Editing a minibinder against a DUF2750 domain-containing protein

The starting design is a 94-residue minibinder set against a DUF2750 domain-containing protein from Gammaproteobacteria.

Target sequence: MSPEDQKALSNLSAEERYDYLLDAIIKNEQVWTLQSVDGVVLMSSDRVECLPIWPHAELAKEWASGDWDDCYPASIDLDSWMSRWLPGMEEDGYSLAMFPSVNEEGIVMTPAELRDQLETED

Starting design: RPIYLIEKGDVLIRIKRLEDGSYRITIELPESDFLNNPEFQRGFEELLEALKKLEGEDFVEPKYEPFELKGKPWIKITFKVKELYEPVFEFLRQ

Predicted starting complex, target first:
Amino acid sequence: MSPEDQKALSNLSAEERYDYLLDAIIKNEQVWTLQSVDGVVLMSSDRVECLPIWPHAELAKEWASGDWDDCYPASIDLDSWMSRWLPGMEEDGYSLAMFPSVNEEGIVMTPAELRDQLETED
Amino acid sequence: RPIYLIEKGDVLIRIKRLEDGSYRITIELPESDFLNNPEFQRGFEELLEALKKLEGEDFVEPKYEPFELKGKPWIKITFKVKELYEPVFEFLRQ
């Protein structure tokens, strides 16, 4: 993705980033996370533990600077996301942060809410 | 900061920090791998042996729960540890 496209996406509002993310997950059949050598790490948002996710690797990497600089983008395919990750996160009480940017936090939603949205968009 | 670990092949491992400061570890894998994969069996047996030494009398055997995913049999293994000891990370890296 071009630097201009990356900057434009990062400058979208939280609601616009949310809509873009849903579309990208479905079109590309994958979602991007950040990982360390020991697996994905979670962030706190509004006193809830959340897994941040992104539509493209470059956006996850851009966000990773600073305290997350030992992390790298890693994708999860949509089939595994829907059948294994979302149910497991629901069981453990984790939520999702929808495309946080360097400028603004992302919308937070539960795994059940995201599953419903992705199944409806099919 | 809690750690939520990613799939390695068909094995999915999740870690949840509990309110008392201990950790619940959940491993999900196909029943066929649990019964017939010697590398998984060896790694998991080594992990359990290390946990017995580290926790002593506080060690509790894992729970094993069958489930079905897309018409195929799977196993969910759940156990609790007081700390994320190095053997846990060594097992995850296999």
């Amino acid at each position: 993705m071009s630097p201009e496209d990356q900057k434009a996406l990062s400058n979208l509002s939280a609601e616009e980033r949310y809509d873009y993310l849903l579309d990208a997950i479905i079109k590309n059949e994958q979602v991007w996370t950040l990982q360390s050598v020991d697996g994905v790490v979670l962030m706190s948002s509004d006193r809830v533990e959340c897994l941040p996710i992104w539509p493209h690797a470059e956006l996850a990497k851009e966000w990773a600077s600073g305290d997350w600089d030992d992390c790298y983008p890693a994708s999860i395919d949509l089939d595994s996301w829907m059948s294994r990750w979302l149910p497991g996160m629901e069981e453990d009480g984790y939520s999702l942060a929808m495309f946080p940017s360097v400028n603004e936090e992302g919308i937070v939603m539960t795994p059940a809410e995201l599953r419903d949205q992705l199944e409806t968009e099919d | 900061r809690p750690i939520y670990l990613i799939e390695k092949g068909d094995v999915l491992i999740r870690i949840k920090r509990l309110e008392d400061g201990s950790y619940r570890i959940t491993i999900e894998l196909p029943e066929s791998d649990f019964l017939n994969n010697p590398e998984f069996q060896r790694g998991f047996e080594e992990l359990l042996e290390a946990l017995k030494k580290l926790e002593g009398e506080d060690f509790v055997e894992p729970k094993y729960e069958p489930f079905e995913l897309k018409g195929k049999p799977w196993i969910k293994i759940t156990f609790k540890v007081k700390e994320l000891y190095e053997p846990v990370f060594e097992f995850l890296r296999q």

The binder's opening residues pair backbone to backbone with a target strand at Val40 and Leu42. Its sheet meets the target's helical Arg84 and Trp85, while its Arg14, Arg24 and Lys76 form salt bridges with the target's acidic Glu91–Asp92 patch.

Every structure and binding effect here is a computed prediction, not a measurement. Each design edits the incumbent, the best design so far, and all edited residues are the binder's.

1. Q: What follows from Glu7 to Leu and Lys16 to Pro? A: Computed binding goes down. In the first strand, Leu7 still packs against target Trp85 but cannot keep glutamate's bonds to Ser80 and Arg84. In the second, Pro16 loses the hydrogen bond to target Asp92's backbone and the packing on Tyr94. Proline also suits strands poorly, which may explain why neighbouring Ile15 loses its backbone bond.

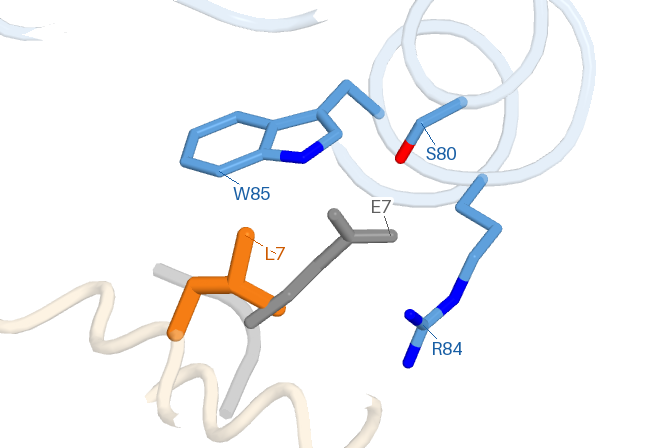
Glu7 to Leu beside target Ser80, Arg84 and Trp85, with the old side chain gray, the new one orange and target residues blue. Here and below, any dashes link polar atoms that lie close in one sampled model; the text follows the consensus of the predictions, so the two can differ.

2. Q: How do Lys16 to Met and Glu28 to Trp fare? A: They come out far behind in the prediction. The model finds no reliable placement, so new contacts cannot be read. Methionine lacks the amine that lysine offered target Asp92, and tryptophan adds bulk to the third strand near target Arg84; either could be responsible.

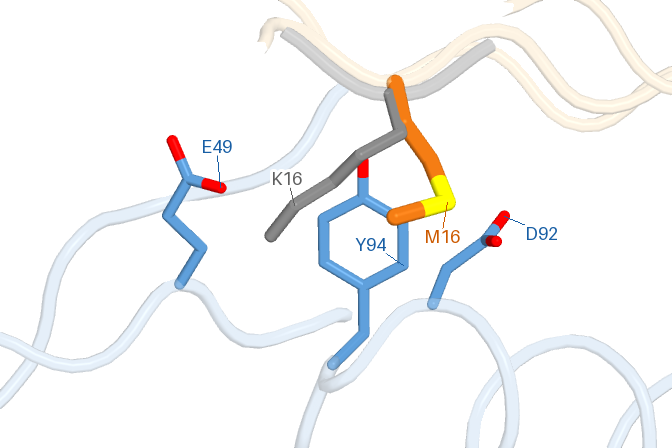
Lys16 to Met, overlaid on the earlier pose, near target Glu49, Asp92 and Tyr94.

3. Q: What about Leu12 to Phe and Leu92 to Asn? A: This design comes out ahead in the prediction and becomes the incumbent. Second-strand Phe12 packs against target Arg84 and Trp85 as leucine did, and a flat ring plausibly suits their flat side-chain groups. Binder position 92, in the last helix, has no lasting contact either way, though its edit may contribute.

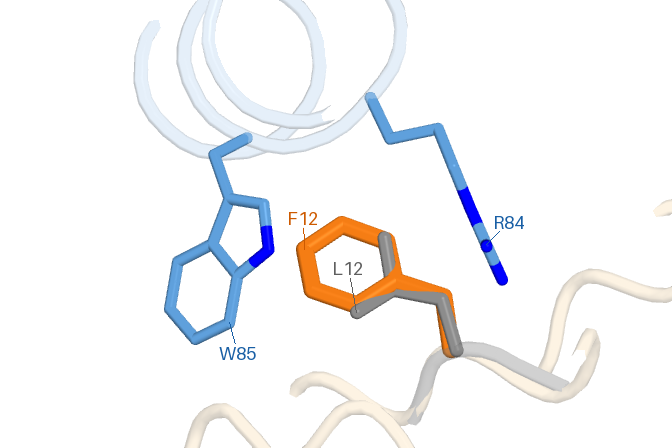
Leu12 to Phe beside target Arg84 and Trp85.

4. Q: What happens with Arg1 to Ala and Ile6 to Phe? A: The design is less likely to bind, by the model. Terminal position 1 only grazes target Leu42 before and after, while first-strand Phe6 turns a faint touch on target Asp38 and Gly39 into packing. The contacts do not explain the decline.

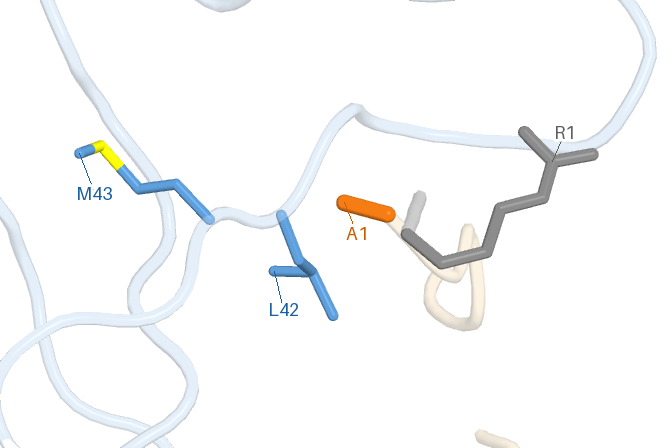
Arg1 to Ala near target Leu42 and Met43.

5. Q: Where do Pro2 to Lys and Ile6 to His lead? A: Computed binding falls. In the opening loop, Lys2 replaces light contacts with a backbone bond to target Leu42 and a salt bridge to Glu49, while His6 only brushes target Gly39. Losing isoleucine, a good strand former, may outweigh those gains.

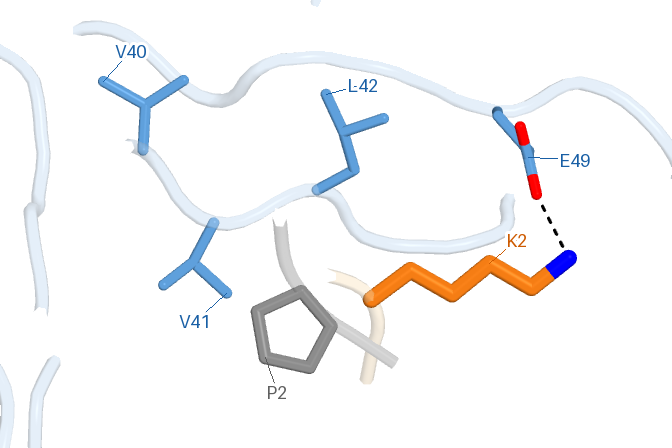
Pro2 to Lys near target Val40, Val41, Leu42 and Glu49.

6. Q: What comes of Tyr4 to Gln and Gly9 to Glu? A: The pair lands behind in the prediction. First-strand position 4 loses its ring but lies only lightly against the target strand either way. Gly9's backbone bond to target Arg84 disappears, perhaps because glutamate bends less freely in this loop.

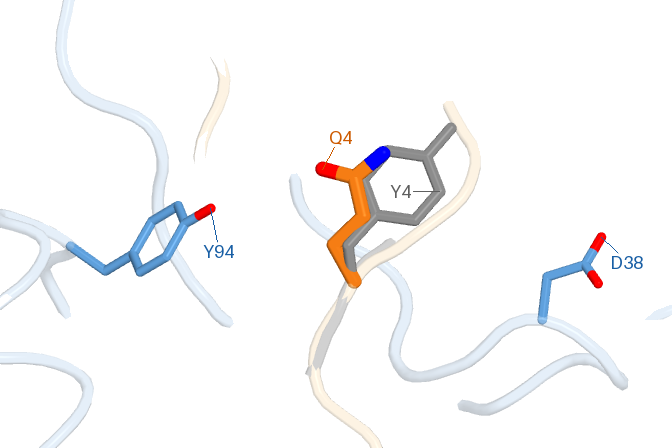
Tyr4 to Gln near target Asp38 and Tyr94.

7. Q: How does the model treat Phe12 to Ile and Trp74 to Phe? A: Computed binding drops. Ile12 keeps target Arg84 but loses Trp85, and fifth-strand Phe74 barely reaches the Arg84 that tryptophan packed against. Both side chains shrink, probably leaving this helix less well covered.

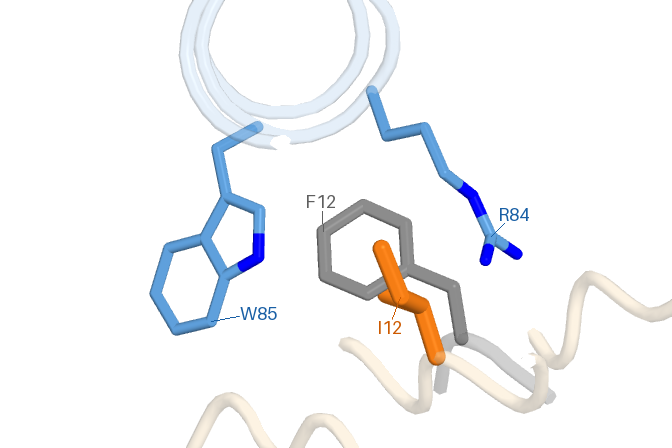
Phe12 to Ile beside target Arg84 and Trp85.

8. Q: What do Glu7 to Leu and Glu28 to Gly do? A: The design is far less likely to bind, by the model, and has no dependable pose. Leucine cannot supply Glu7's polar bonds to target Ser80, Arg84 and Trp85. Design 1 retained a pose with Leu7, so glycine loosening the third strand may add to the damage, despite removing a charge near target Glu91.

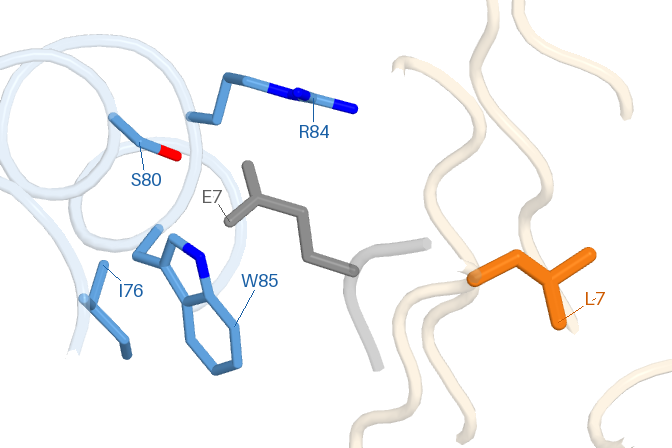
Glu7 to Leu, overlaid on the earlier pose, near target Ile76, Ser80, Arg84 and Trp85.

9. Q: What follows from Ile15 to Thr and Arg24 to Leu? A: Computed binding stays about level, and the incumbent remains. Second-strand Thr15 keeps the bond to target Tyr94, which uses the binder's backbone. Third-strand Leu24 gives up the salt bridge to target Asp92, and binder Lys16 loses its hydrogen bond there. Binder Arg14 now packs against that aspartate, possibly compensating.

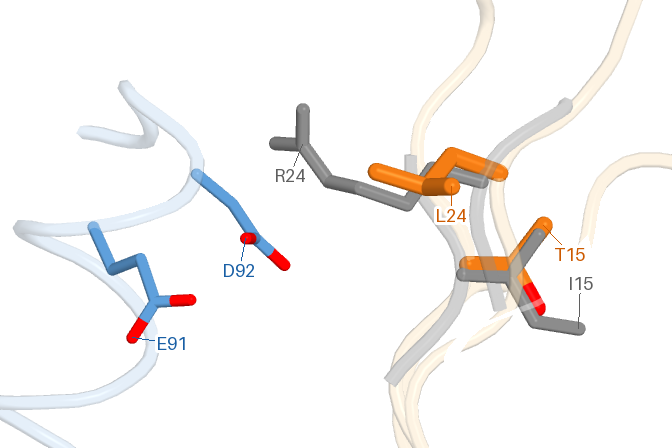
Ile15 to Thr and Arg24 to Leu, with target Glu91 and Asp92.

10. Q: How do Arg1 to Gln, Ile3 to Thr and Asp10 to Arg fare? A: They come out behind in the prediction. Position 1 remains peripheral, and the smaller Thr3 loses the opening loop's packing on target Asp38. Arg10 preserves its loop's backbone bond to target Arg84, but brings a positive charge near another, a possible further cost.

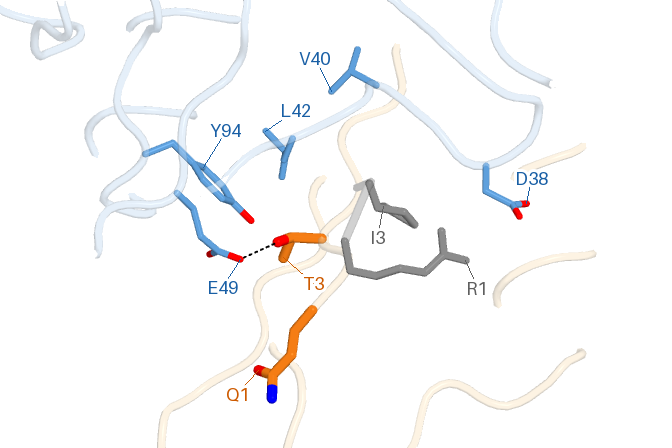
Ile3 to Thr and Arg1 to Gln near target Asp38, Val40, Leu42, Glu49 and Tyr94.

11. Q: What about Ile3 to Met, Lys16 to Ala and Lys70 to Ile? A: Computed binding goes down. Met3 leaves target Asp38, Ala16 keeps only packing on target Asp92, and loop residue Ile70 cannot form lysine's salt bridge to target Asp79. Every edit removes something, so the blame cannot be assigned.

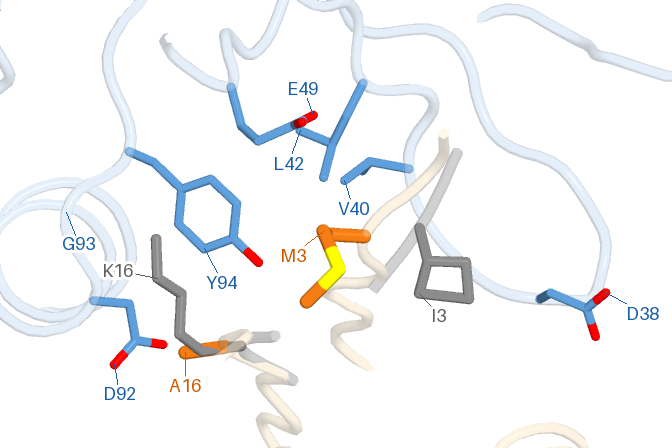
Ile3 to Met and Lys16 to Ala, with target Asp38, Val40, Leu42, Glu49, Asp92, Gly93 and Tyr94.

12. Q: What happens with Ile6 to Tyr and Lys16 to Ile? A: Computed binding falls sharply. Tyr6 gains packing on target Asp38 and Gly39, while Ile16 keeps target Tyr94 but loses Asp92 entirely. As in design 4, a ring at position 6 adds contact without evident benefit, and losing lysine beside an acidic patch may deepen the decline.

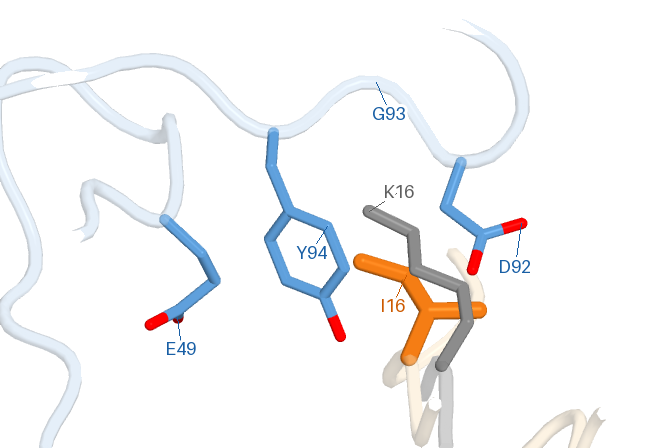
Lys16 to Ile near target Glu49, Asp92, Gly93 and Tyr94.

13. Q: Where do Pro2 to Asp and Val11 to Ile lead? A: The prediction hardly moves, so neither edit is kept. Asp2 gains a backbone bond to target Leu42 but sits near the similarly charged Glu49, effects that may cancel. Second-strand Ile11 skims target Arg84 just as valine did.

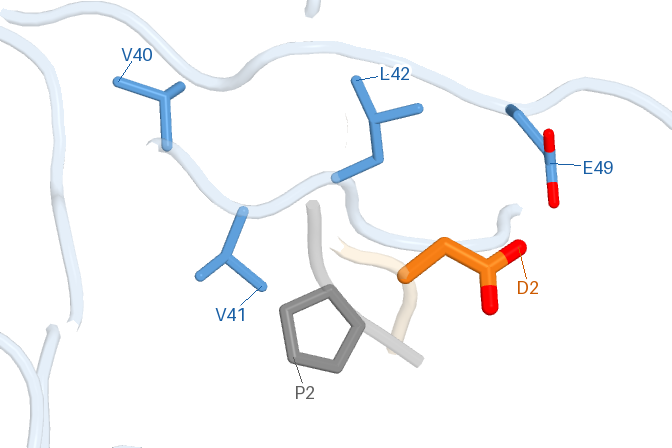
Pro2 to Asp near target Val40, Val41, Leu42 and Glu49.

14. Q: What comes of Pro2 to Leu, Ile15 to Phe and Lys70 to Asn? A: This design is less likely to bind, by the model. Leu2 bonds to and packs against target Leu42, and Phe15 retains the backbone bond to target Tyr94. The evident loss is the salt bridge to target Asp79, as in design 11, though the bulkier Phe15 could also matter.

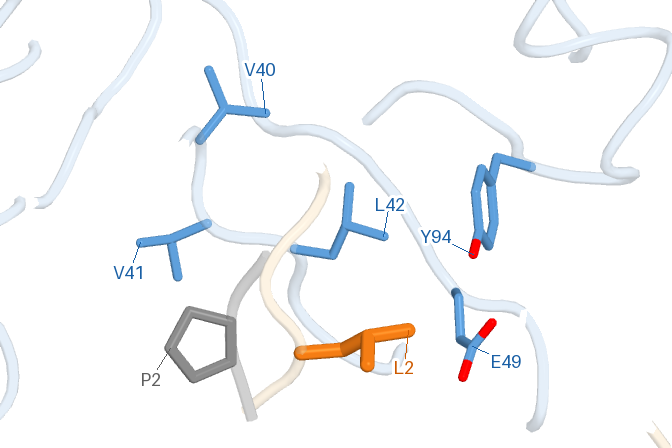
Pro2 to Leu near target Val40, Val41, Leu42, Glu49 and Tyr94.

15. Q: How do Pro2 to Lys, Ser32 to Glu and Trp74 to Met fare? A: Computed binding goes up, and all three enter the incumbent. Lys2 only grazes target Leu42, first-helix position 32 stays off the interface, and Met74 largely gives up tryptophan's packing on target Arg84. Binder Glu28 regains a backbone bond to that arginine, but the contacts otherwise explain little.

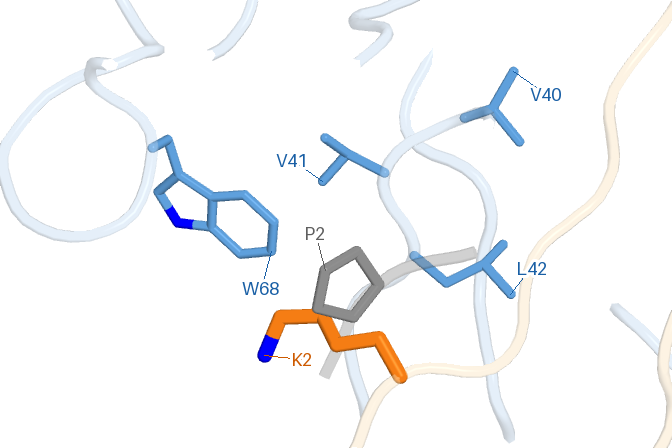
Pro2 to Lys near target Val40, Val41, Leu42 and Trp68.

16. Q: What do Arg14 to Gln and Arg93 to Gln do? A: The design drops far behind in the prediction, with no trustworthy placement. Second-strand Arg14 bonded to target Gly88's backbone and bridged to Glu91 and Asp92, while last-helix Arg93 bridged to target Asp38. Neutral glutamine forms no salt bridges, so the binder probably loses anchors on both acidic patches.

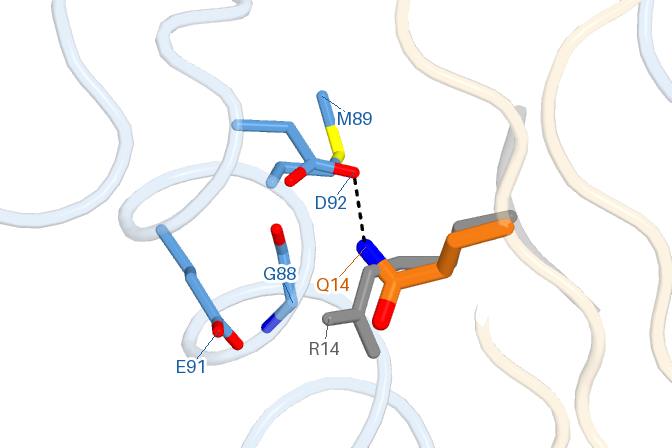
Arg14 to Gln, with target Gly88, Met89, Glu91 and Asp92.

17. Q: What follows from Tyr4 to Ile and Phe12 to Trp? A: Computed binding declines. Ile4 gains a backbone bond to target Val40 and packs on Leu42 and Tyr94, but binder Leu5 loses its packing on those same residues, suggesting an exchange more than a gain. Trp12 keeps target Arg84 and Trp85, though its larger ring may fit less well.

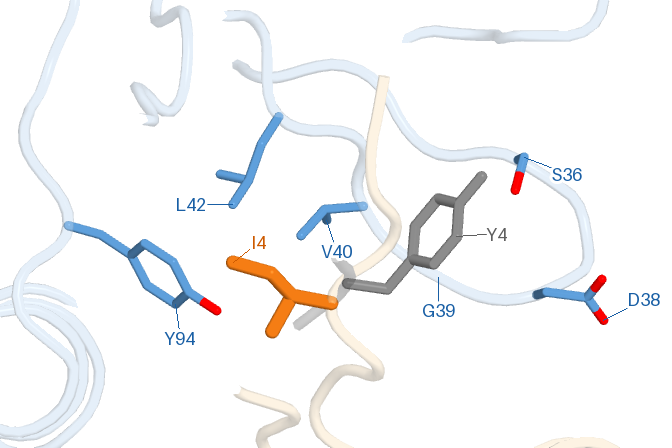
Tyr4 to Ile near target Ser36, Asp38, Gly39, Val40, Leu42 and Tyr94.

18. Q: What about Leu5 to Ile, Arg24 to His and Leu29 to Met? A: The design is about as likely to bind, by the model, and the incumbent stays. First-strand Ile5 keeps its backbone bond to target Val40 and packing on Trp85, but sheds its other packing. His24 drops the bridge to target Asp92, and third-strand position 29 remains marginal. Binder Glu7 loses its Ser80 bond and Arg84 bridge, perhaps offset by binder Tyr4's new contacts with target Val40 and Met89.

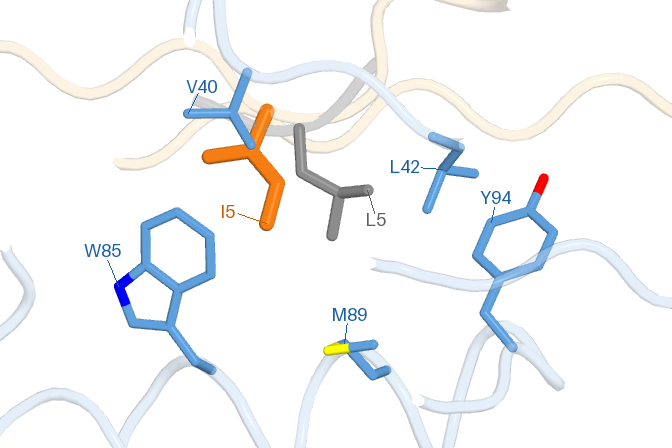
Leu5 to Ile among target Val40, Leu42, Trp85, Met89 and Tyr94.

19. Q: What happens with Ile3 to Pro and Gly9 to Asn? A: They come out ahead in the prediction and are kept. Where isoleucine only brushed target Val40, Pro3 packs on Asp38 and Gly39, and binder Tyr4 gains a backbone bond to Val40. Proline's rigidity may set up this strand pairing. Asn9 loses a faint contact with target Arg84, but asparagine often suits turns and could share the credit.

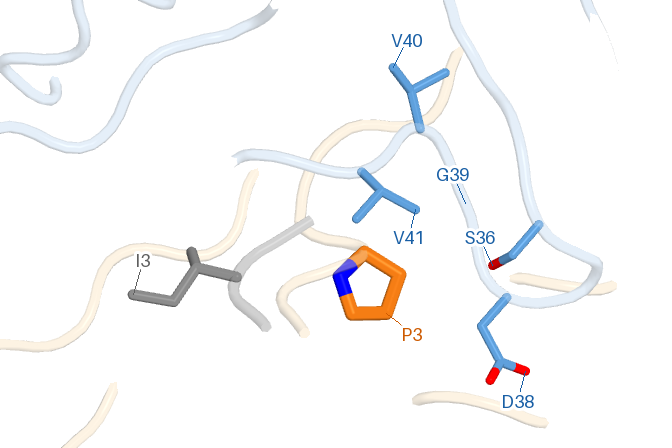
Ile3 to Pro, with the old binder overlaid on the new pose, near target Ser36, Asp38, Gly39, Val40 and Val41.

Design 19 is the best overall, far ahead of the start in the prediction and with a confidently modelled interface. It carries Pro2 to Lys, Ile3 to Pro, Gly9 to Asn, Leu12 to Phe, Ser32 to Glu, Trp74 to Met and Leu92 to Asn.

Final design: RKPYLIEKNDVFIRIKRLEDGSYRITIELPEEDFLNNPEFQRGFEELLEALKKLEGEDFVEPKYEPFELKGKPMIKITFKVKELYEPVFEFNRQ

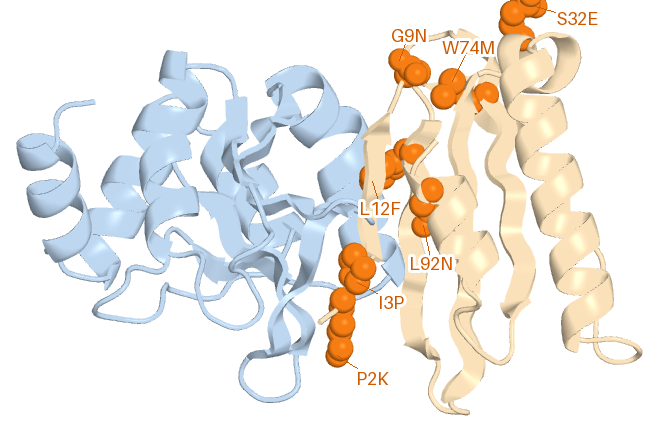
The final complex, with the target pale blue, the binder pale orange and side chains that differ from the start as orange spheres.

Because edits always came in groups, the preferences at individual positions are inferences. The predictions favor an opening segment that pairs with target Val40 and Leu42, with proline at binder position 3, tyrosine at 4 and a branched hydrophobic residue at 5. Against target Arg84 and Trp85, they favor an acid at binder position 7 and phenylalanine at 12. The target's acids call for positive partners: binder Arg14 and Lys16 around Glu91 and Asp92, Lys70 at Asp79, and Arg93 at Asp38. Binder Arg24 appears dispensable, and position 15, which bonds through its backbone, accepts threonine.

The predictions argue against neutralizing binder positions 7, 14, 16, 70 and 93, placing rings at 6, or putting glycine or tryptophan at 28. An added contact alone is a poor guide, since several designs gain one and still fall behind in computed binding.